# Design review: a minibinder against DsrE

The target is the sulfur reduction protein DsrE from Erysipelothrix, or possibly one domain of it.

Target sequence: MKTVFHVNDVQNLDAAVANIENLLVFEPIEQIILVINGPAIKVVKDSPQIVKLVAMEKVTVYACNNAMKAHDIDYVLEGVKVVPAGVYSLTQLQLTGFAYIKP

Starting binder, 92 residues: SAERRMDERAEIVIRQVRQVFESLASGLSKEEAERIGDRALAKAKRAYEKKKREVLASGDPEAIKAFADDMRDFLRALMRALYREIERAEAQ

Computed backbone of the complex, before any changes:
């Protein structure tokens, strides 16, 4: 089972982390991707929550490059993957069998 | 060199984790937090150095590049060591 989480508001980041941790206790979970875009993008350069997430087995964090440019973000934390467009990644992941959750 | 790139990326991981560690260890004195941080770093660094030597000795360009480009194993080892040390300290 594969799940993609979408965060575009910083206020929902803590809920996303909690939901990811709760989901990871279930054995069928193979892969979790968190896609960050919109104003929340600033968390990818220095947020403790992102450091925690990139350390989790089966979890990958995607940073939307378009959002990074719009908010003058030119650096991401180690373990964060920069993708060309967050919405394109969300579309592709859902079309390939990822369940979508927006905390 | 590939080894220099590996060590530079590992240092970035160390700085990244230090920024978060102060929050994670907020229930400990500054001296306790420093000791725990140093112990966890020494343990994770030993595993990193062992793997680095194995990869460099392999002579495999793909393995060398993969190790230099992805420090997630080192980051995970360091975070795991920190959580264990914090848990140990809080149990006392």
């Amino acid at each position: 089972m594969k799940t993609v989480f979408h965060v575009n508001d910083v206020q929902n980041l803590d809920a996303a982390v909690a939901n990811i941790e709760n989901l990871l206790v279930f054995e069928p979970i193979e892969q979790i991707i968190l896609v960050i875009n919109g104003p929340a993008i600033k968390v990818v350069k220095d947020s403790p929550q992102i450091v925690k997430l990139v350390a989790m087995e089966k979890v990958t964090v995607y940073a939307c490059n378009n959002a990074m440019k719009a908010h003058d973000i030119d650096y991401v934390l180690e373990g964060v993957k920069v993708v060309p467009a967050g919405v394109y990644s969300l579309t592709q992941l859902q079309l390939t069998g990822f369940a979508y959750i927006k905390p | 060199s590939a080894e220099r790139r590996m060590d530079e990326r590992a240092e970035i991981v160390i700085r990244q984790v230090r920024q978060v560690f102060e929050s994670l260890a907020s229930g400990l004195s500054k001296e306790e937090a420093e000791r725990i941080g140093d112990r966890a770093l020494a343990k994770a660094k030993r595993a990193y150095e062992k793997k680095k030597r194995e990869v460099l000795a392999s002579g495999d360009p793909e393995a060398i590049k993969a190790f230099a480009d992805d420090m997630r194993d080192f980051l995970r080892a360091l975070m795991r060591a920190l959580y264990r040390e914090i848990e140990r300290a809080e149990a006392q």

The site joins a target helix, bearing Pro48, Val51, Lys52, Val54 and Ala55, to loops bearing Met56, Glu57, Leu77, Glu78 and Gly79. Binder helix 1 presents Arg9, Ile12, Val13 and Gln16 to target Glu78, and Val20 to the target helix. Binder helix 4 contributes Arg72, Leu75, Arg76 and Met79.

All structures, and the effect of every swap, are computed rather than measured. Each variant alters the parent sequence, meaning the best binder so far, and is compared with it.

## The Glu78 loop and the adjoining target helix

If lysine is put in place of Arg9 and glycine in place of Gln16, the binder is predicted to bind worse. In the parent, Arg9 forms a salt bridge with target Glu78, while Gln16 hydrogen-bonds to that residue's backbone and lies against target Val51 and Leu77. The variant cannot be placed reliably. Glycine removes a side chain and tends to loosen helices, but this pair does not separate the swaps.

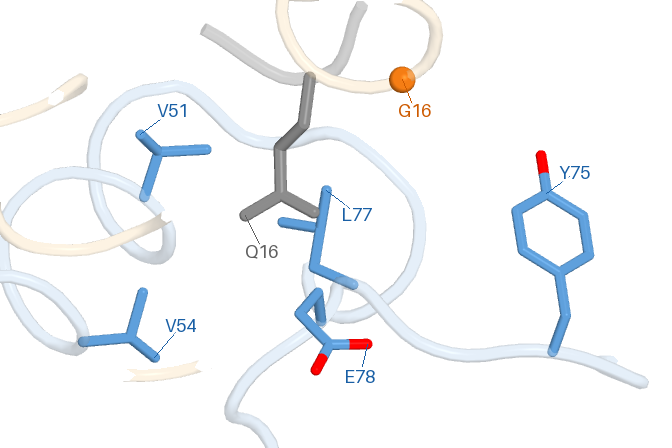
Glycine in place of Gln16, with the old side chain gray, the new residue orange, and target residues including Val51, Leu77 and Glu78 blue. In every panel, a dashed line is a polar contact in that particular model; the text counts only contacts that most of the models share.

With phenylalanine in place of Ile12, predicted binding holds steady. The ring keeps isoleucine's contact with target Glu78 and reaches target Tyr75. Binder Met71 also engages that glutamate, but binder Asp70 brings a like charge close, possibly offsetting the added contacts. The swap is not kept.

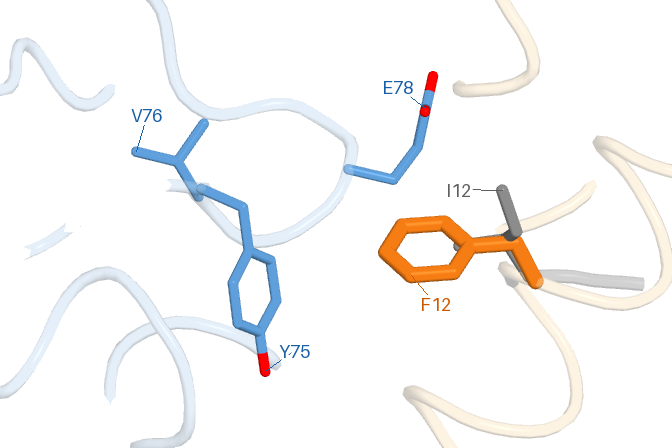
Phenylalanine in place of Ile12, with target Tyr75, Val76 and Glu78.

Introduced into the parent sequence, tyrosine in place of Leu75 produces a predicted loss in binding. Leucine rests on target Val54 and Ala55, and the variant has no dependable pose. A larger ring with a polar tip probably fits this nonpolar patch poorly.

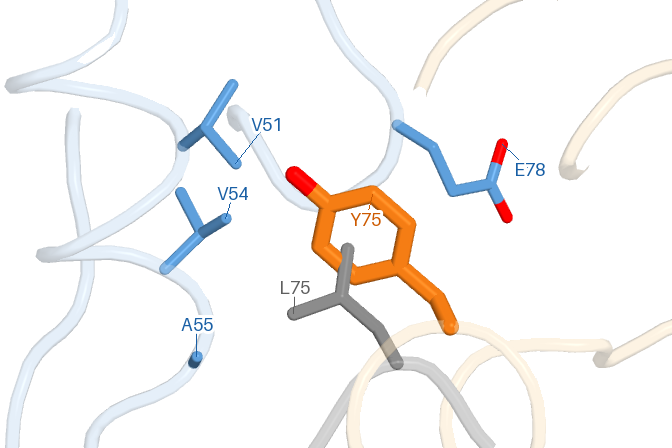
Tyrosine in place of Leu75, with target Val51, Val54 and Ala55.

If methionine goes in place of Gln16, the binder is expected to bind about equally well. Methionine still covers target Val51, Leu77 and Glu78 but gives up the hydrogen bond, and binder Arg76 loses its bond to target Met56. Binder Met71 gains packing and a backbone hydrogen bond with target Glu78, perhaps compensating, although binder Asp70 again draws near. Glutamine stays.

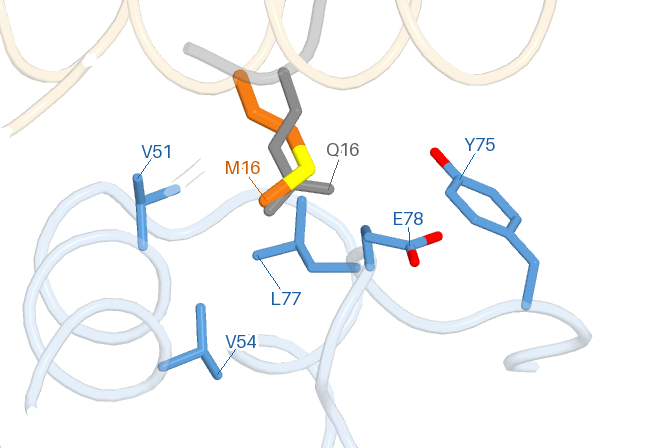
Methionine in place of Gln16, with target Val51, Leu77 and Glu78.

With phenylalanine in place of Gln16, modelled binding weakens. No trustworthy arrangement replaces glutamine's packing and hydrogen bond. Since nonpolar methionine is tolerated, the ring's rigid bulk is a likelier cause than lost polarity.

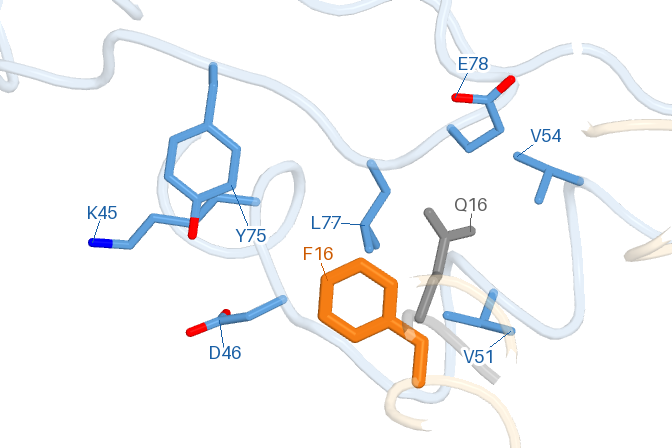
Phenylalanine in place of Gln16, with target Val51, Tyr75, Leu77 and Glu78.

## Binder helix 4 and the interface rim

Methionine in place of Tyr83 produces no net change in predicted binding. Tyrosine only grazes target Lys52 and methionine finds no lasting partner, so this helix 4 position appears peripheral. The parent sequence stands.

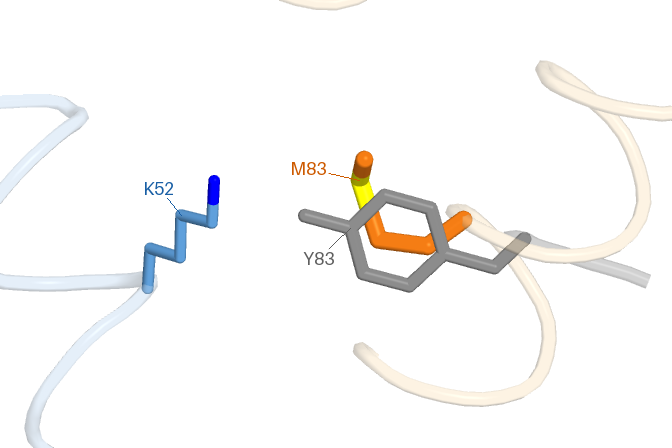
Methionine in place of Tyr83, with target Lys52.

If glutamate is put in place of Arg72 and lysine in place of Arg76, the binder is predicted to bind worse. In the parent, Arg72 touches target Gly79, and Arg76 hydrogen-bonds to the backbone of target Ala55 and Met56. The variant's placement is uncertain. Either the charge reversal or lysine's more limited hydrogen bonding could be responsible.

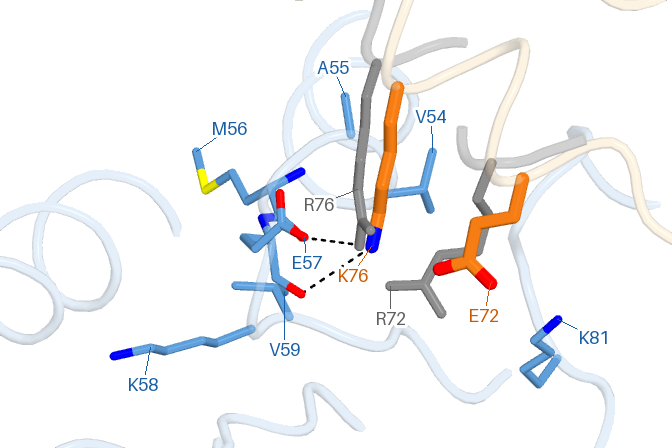
Glutamate in place of Arg72 and lysine in place of Arg76, with target Ala55, Met56 and Glu57.

With proline in place of Gln19, predicted binding improves, and this variant becomes the parent sequence. Neither residue holds a contact with the target, but binder Arg76 gains hydrogen bonds to the backbone of target Val54 and Val59. Proline may bend helix 1 and reseat the binder, though the local contacts do not explain the gain.

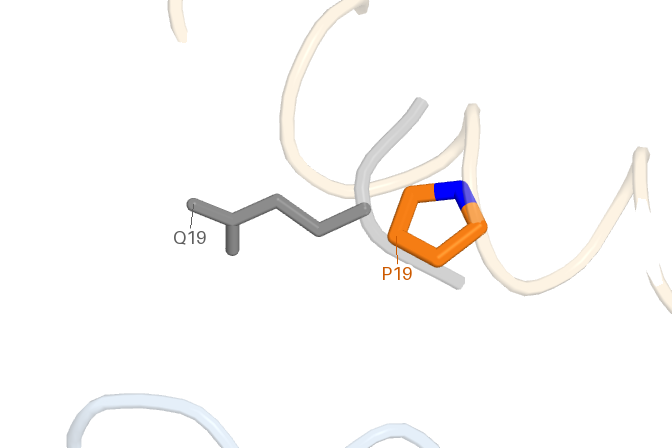
Proline in place of Gln19, with no target residue near enough to draw.

Introduced into this parent, lysine in place of Arg9 leaves computed binding about the same and is not adopted. Both form a salt bridge with target Glu78, so either positive group seems to serve. This points toward Gly16 as the liability in the first variant, though the parent differs.

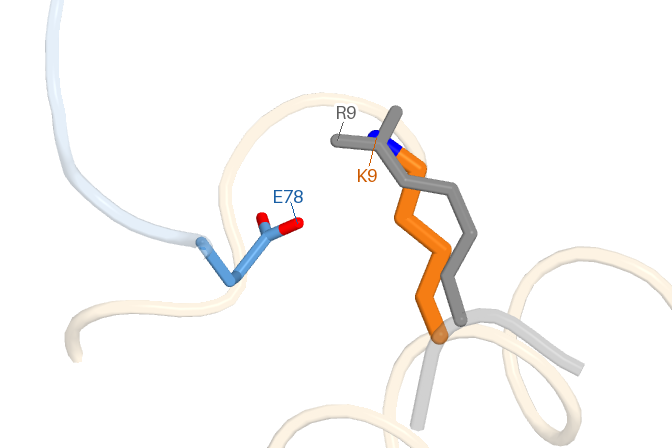
Lysine in place of Arg9, with target Glu78.

If asparagine goes in place of Arg76, the binder is expected to bind far worse. Arginine hydrogen-bonds to the backbone of target Val54, Met56 and Val59 while lying along Ala55 and Glu57. Asparagine is probably too short to do this, and no reliable complex emerges.

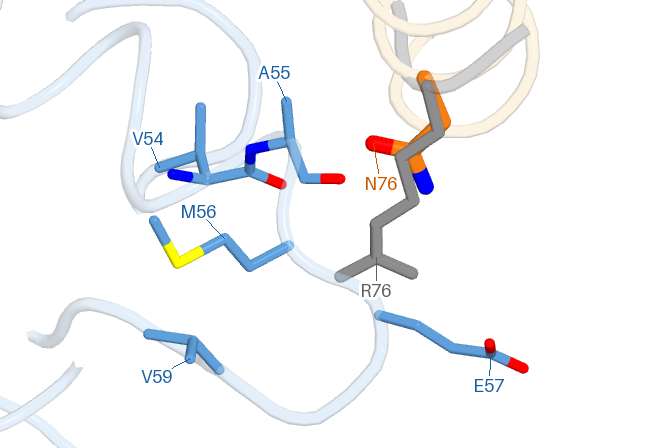
Asparagine in place of Arg76, with target Val54, Met56 and Val59.

## Both binder helices around target Glu78

With tryptophan in place of Gln16 and phenylalanine in place of Met79, predicted binding weakens sharply. The parent's Gln16 meets target Leu77 and Glu78, and its Met79 covers target Ala55, whereas the variant has no settled position. Crowding at position 16 would agree with the earlier phenylalanine result, but neither swap is isolated.

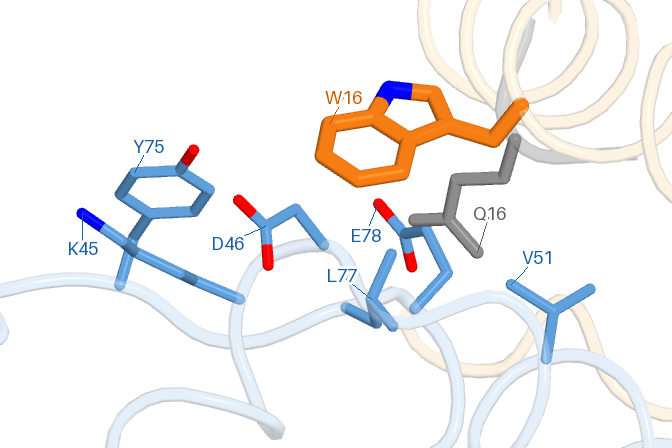
Tryptophan in place of Gln16, with target Val51, Leu77 and Glu78.

Phenylalanine in place of Met71 produces a loss in modelled binding. Methionine, at the start of helix 4, lies against target Glu78, which the ring hardly reaches. Binder Arg76 also loses its bond to target Val59, suggesting that the stiffer side chain shifts the helix.

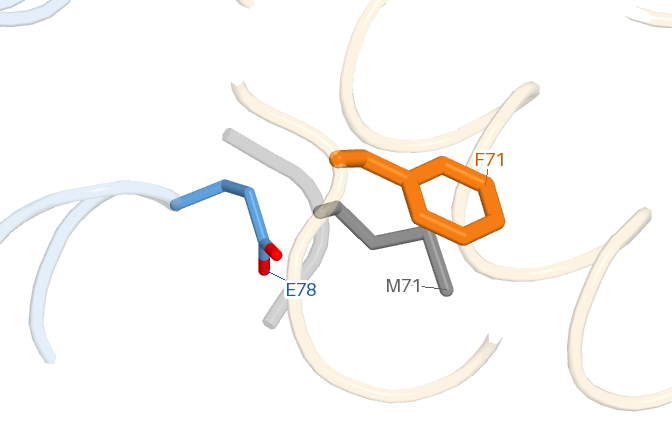
Phenylalanine in place of Met71, with target Glu78.

If lysine is put in place of Arg9 and glycine in place of Met71, the binder is predicted to bind better, and both swaps carry forward. Lys9 adds packing to the salt bridge with target Glu78, and Gly71 trades methionine's packing for a backbone hydrogen bond to that glutamate. The gain comes despite binder Asp70 approaching the same residue, binder Val13 leaving it, and Arg76 releasing target Val59. Lysine alone is neutral in this parent, so glycine or the combination seems responsible, perhaps by allowing a closer approach.

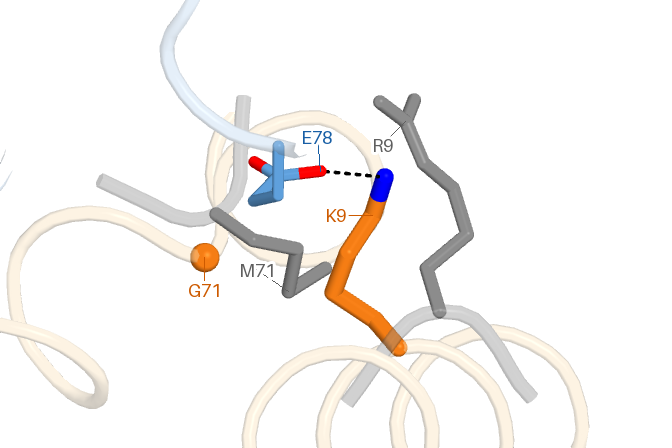
Lysine in place of Arg9 and glycine in place of Met71, with target Glu78.

## The target's acidic loops and the surface between them

With lysine in place of Val17 and glutamate in place of Arg76, computed binding weakens greatly. In the parent, Val17 on helix 1 only brushes target Val51, while Arg76 hydrogen-bonds to the backbone of target Met56 and Glu57. The variant yields no convincing pose. Losing arginine is a plausible cause, but Lys17 may contribute.

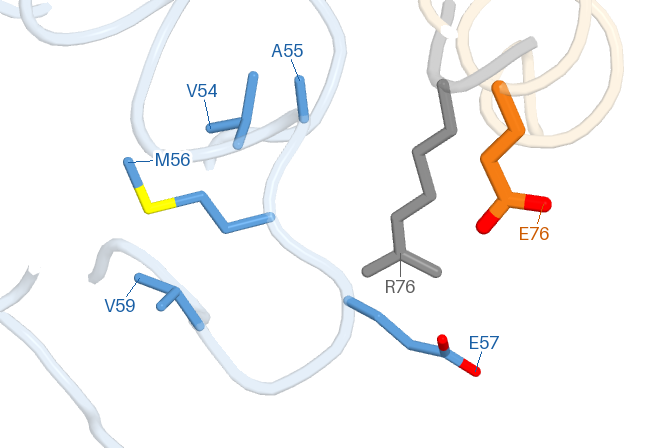
Glutamate in place of Arg76, laid onto the earlier design's pose, with target Ala55, Met56 and Glu57.

Introduced together, leucine in place of Ile12 and lysine in place of Gln16 produce a large predicted loss. Position 12 skims target Glu78 either way. Lys16 forms a salt bridge with that glutamate and reaches target Asp46, but gives up the backbone hydrogen bond and the contact with target Val51. Binder Gly71 loses its hydrogen bond too. The new charge pair appears a poor substitute, although the swaps are not separated.

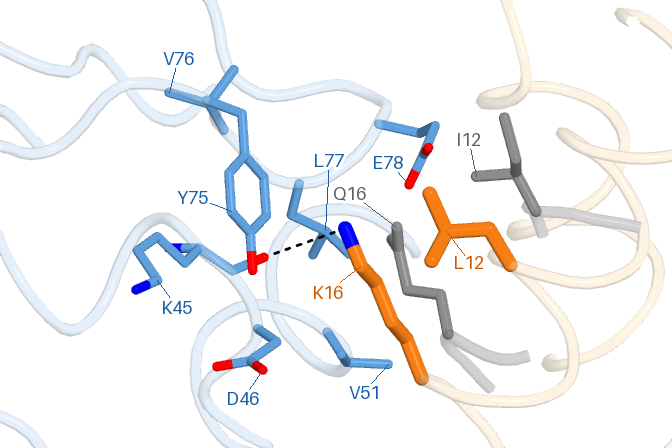
Leucine in place of Ile12 and lysine in place of Gln16, with target Asp46, Val51, Leu77 and Glu78.

If glutamate alone goes in place of Arg76, the binder is expected to bind far worse. Arginine's backbone bonds vanish, leaving faint contact with target Ala55 and Glu57. Binder Arg72 moves from target Gly79 to the Met56 backbone without making up the loss. Glutamate cannot donate arginine's hydrogen bonds and is probably repelled by target Glu57. A large loss therefore does not require Lys17.

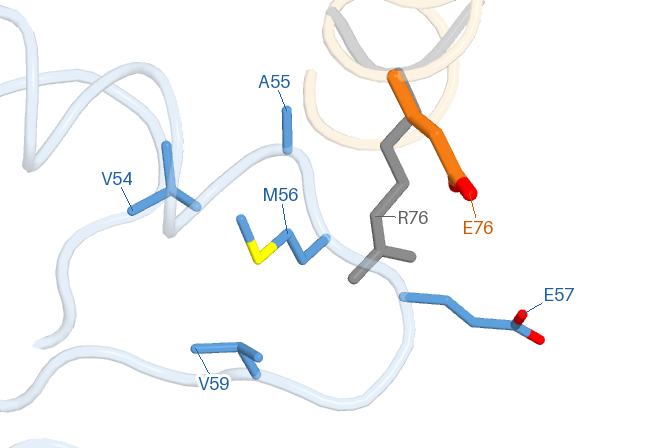
Glutamate in place of Arg76, with target Ala55, Met56 and Glu57.

With tyrosine in place of Leu75 in the current parent, predicted binding falls steeply. Leucine still sits on target Val54 and Ala55, and tyrosine again leaves the pose unresolved, supporting the inference that space here is tight.

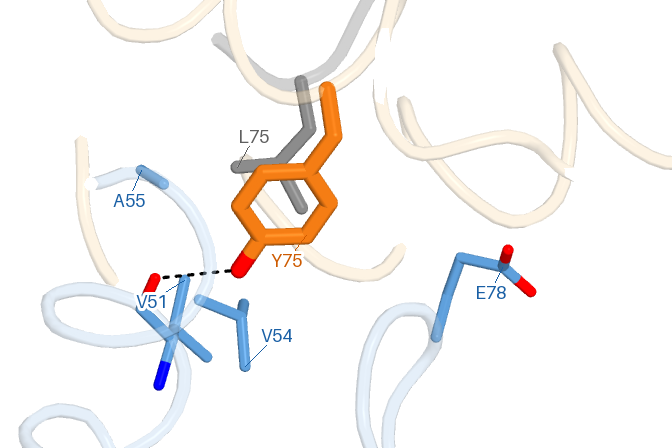
Tyrosine in place of Leu75, with target Val54, Ala55 and Glu78.

Introduced into the parent sequence, leucine in place of Arg72 produces a predicted gain and is kept. Arginine's hydrogen bond to the backbone of target Val59 goes, as does binder Gln16's packing against target Glu78. Leucine retains contact with target Gly79 and adds Val54, so extending the nonpolar cover beside binder Leu75 appears to be worth more.

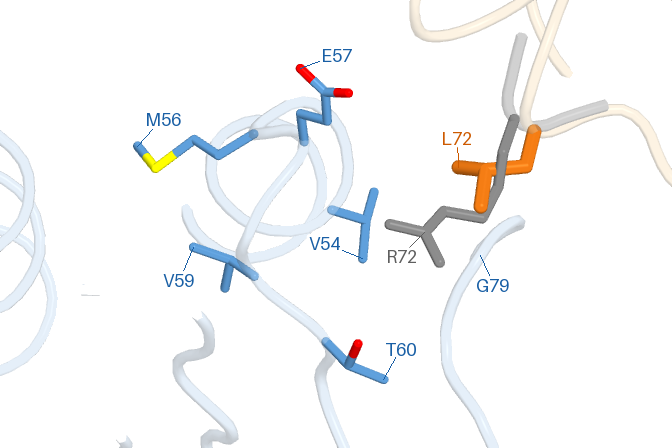
Leucine in place of Arg72, with target Val54, Val59 and Gly79.

## The whole interface

The best design carries Lys9, Pro19, Gly71 and Leu72. It is predicted to bind far better than the starting binder, with a confidently modelled interface.

Final sequence: SAERRMDEKAEIVIRQVRPVFESLASGLSKEEAERIGDRALAKAKRAYEKKKREVLASGDPEAIKAFADDGLDFLRALMRALYREIERAEAQ

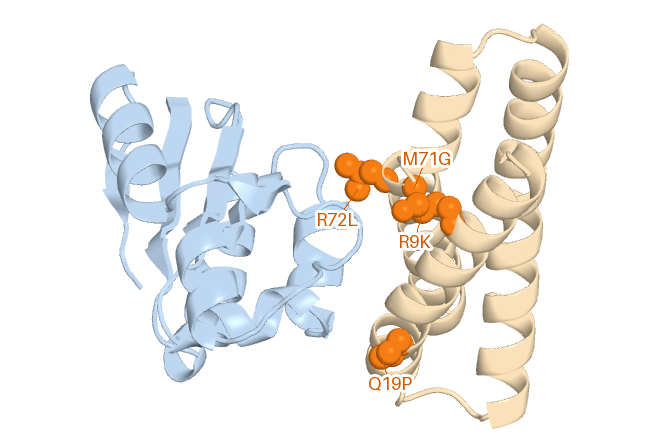
The final complex, with the target pale blue, the binder pale orange and the side chains that differ from the start as orange spheres.

On binder helix 4, the predictions favor arginine at 76, a long hydrogen-bond donor that reaches the backbone of target Val54, Met56 and Val59. Beside it they favor aliphatic side chains, with Leu72, Leu75 and Met79 covering target Val54 and Ala55. Around target Glu78, they favor a positive residue at binder position 9, glycine at 71 (tested only alongside Lys9), and a slender, uncharged glutamine or methionine at 16. Binder Val20 covers target Pro48 and Val51, though it is never varied, and Pro19 seems to help indirectly.

The predictions argue against aromatic rings at binder positions 16, 71 and 75, and against short or acidic residues at 76. Glycine and lysine at 16 also look unfavorable, on the weaker evidence of paired swaps.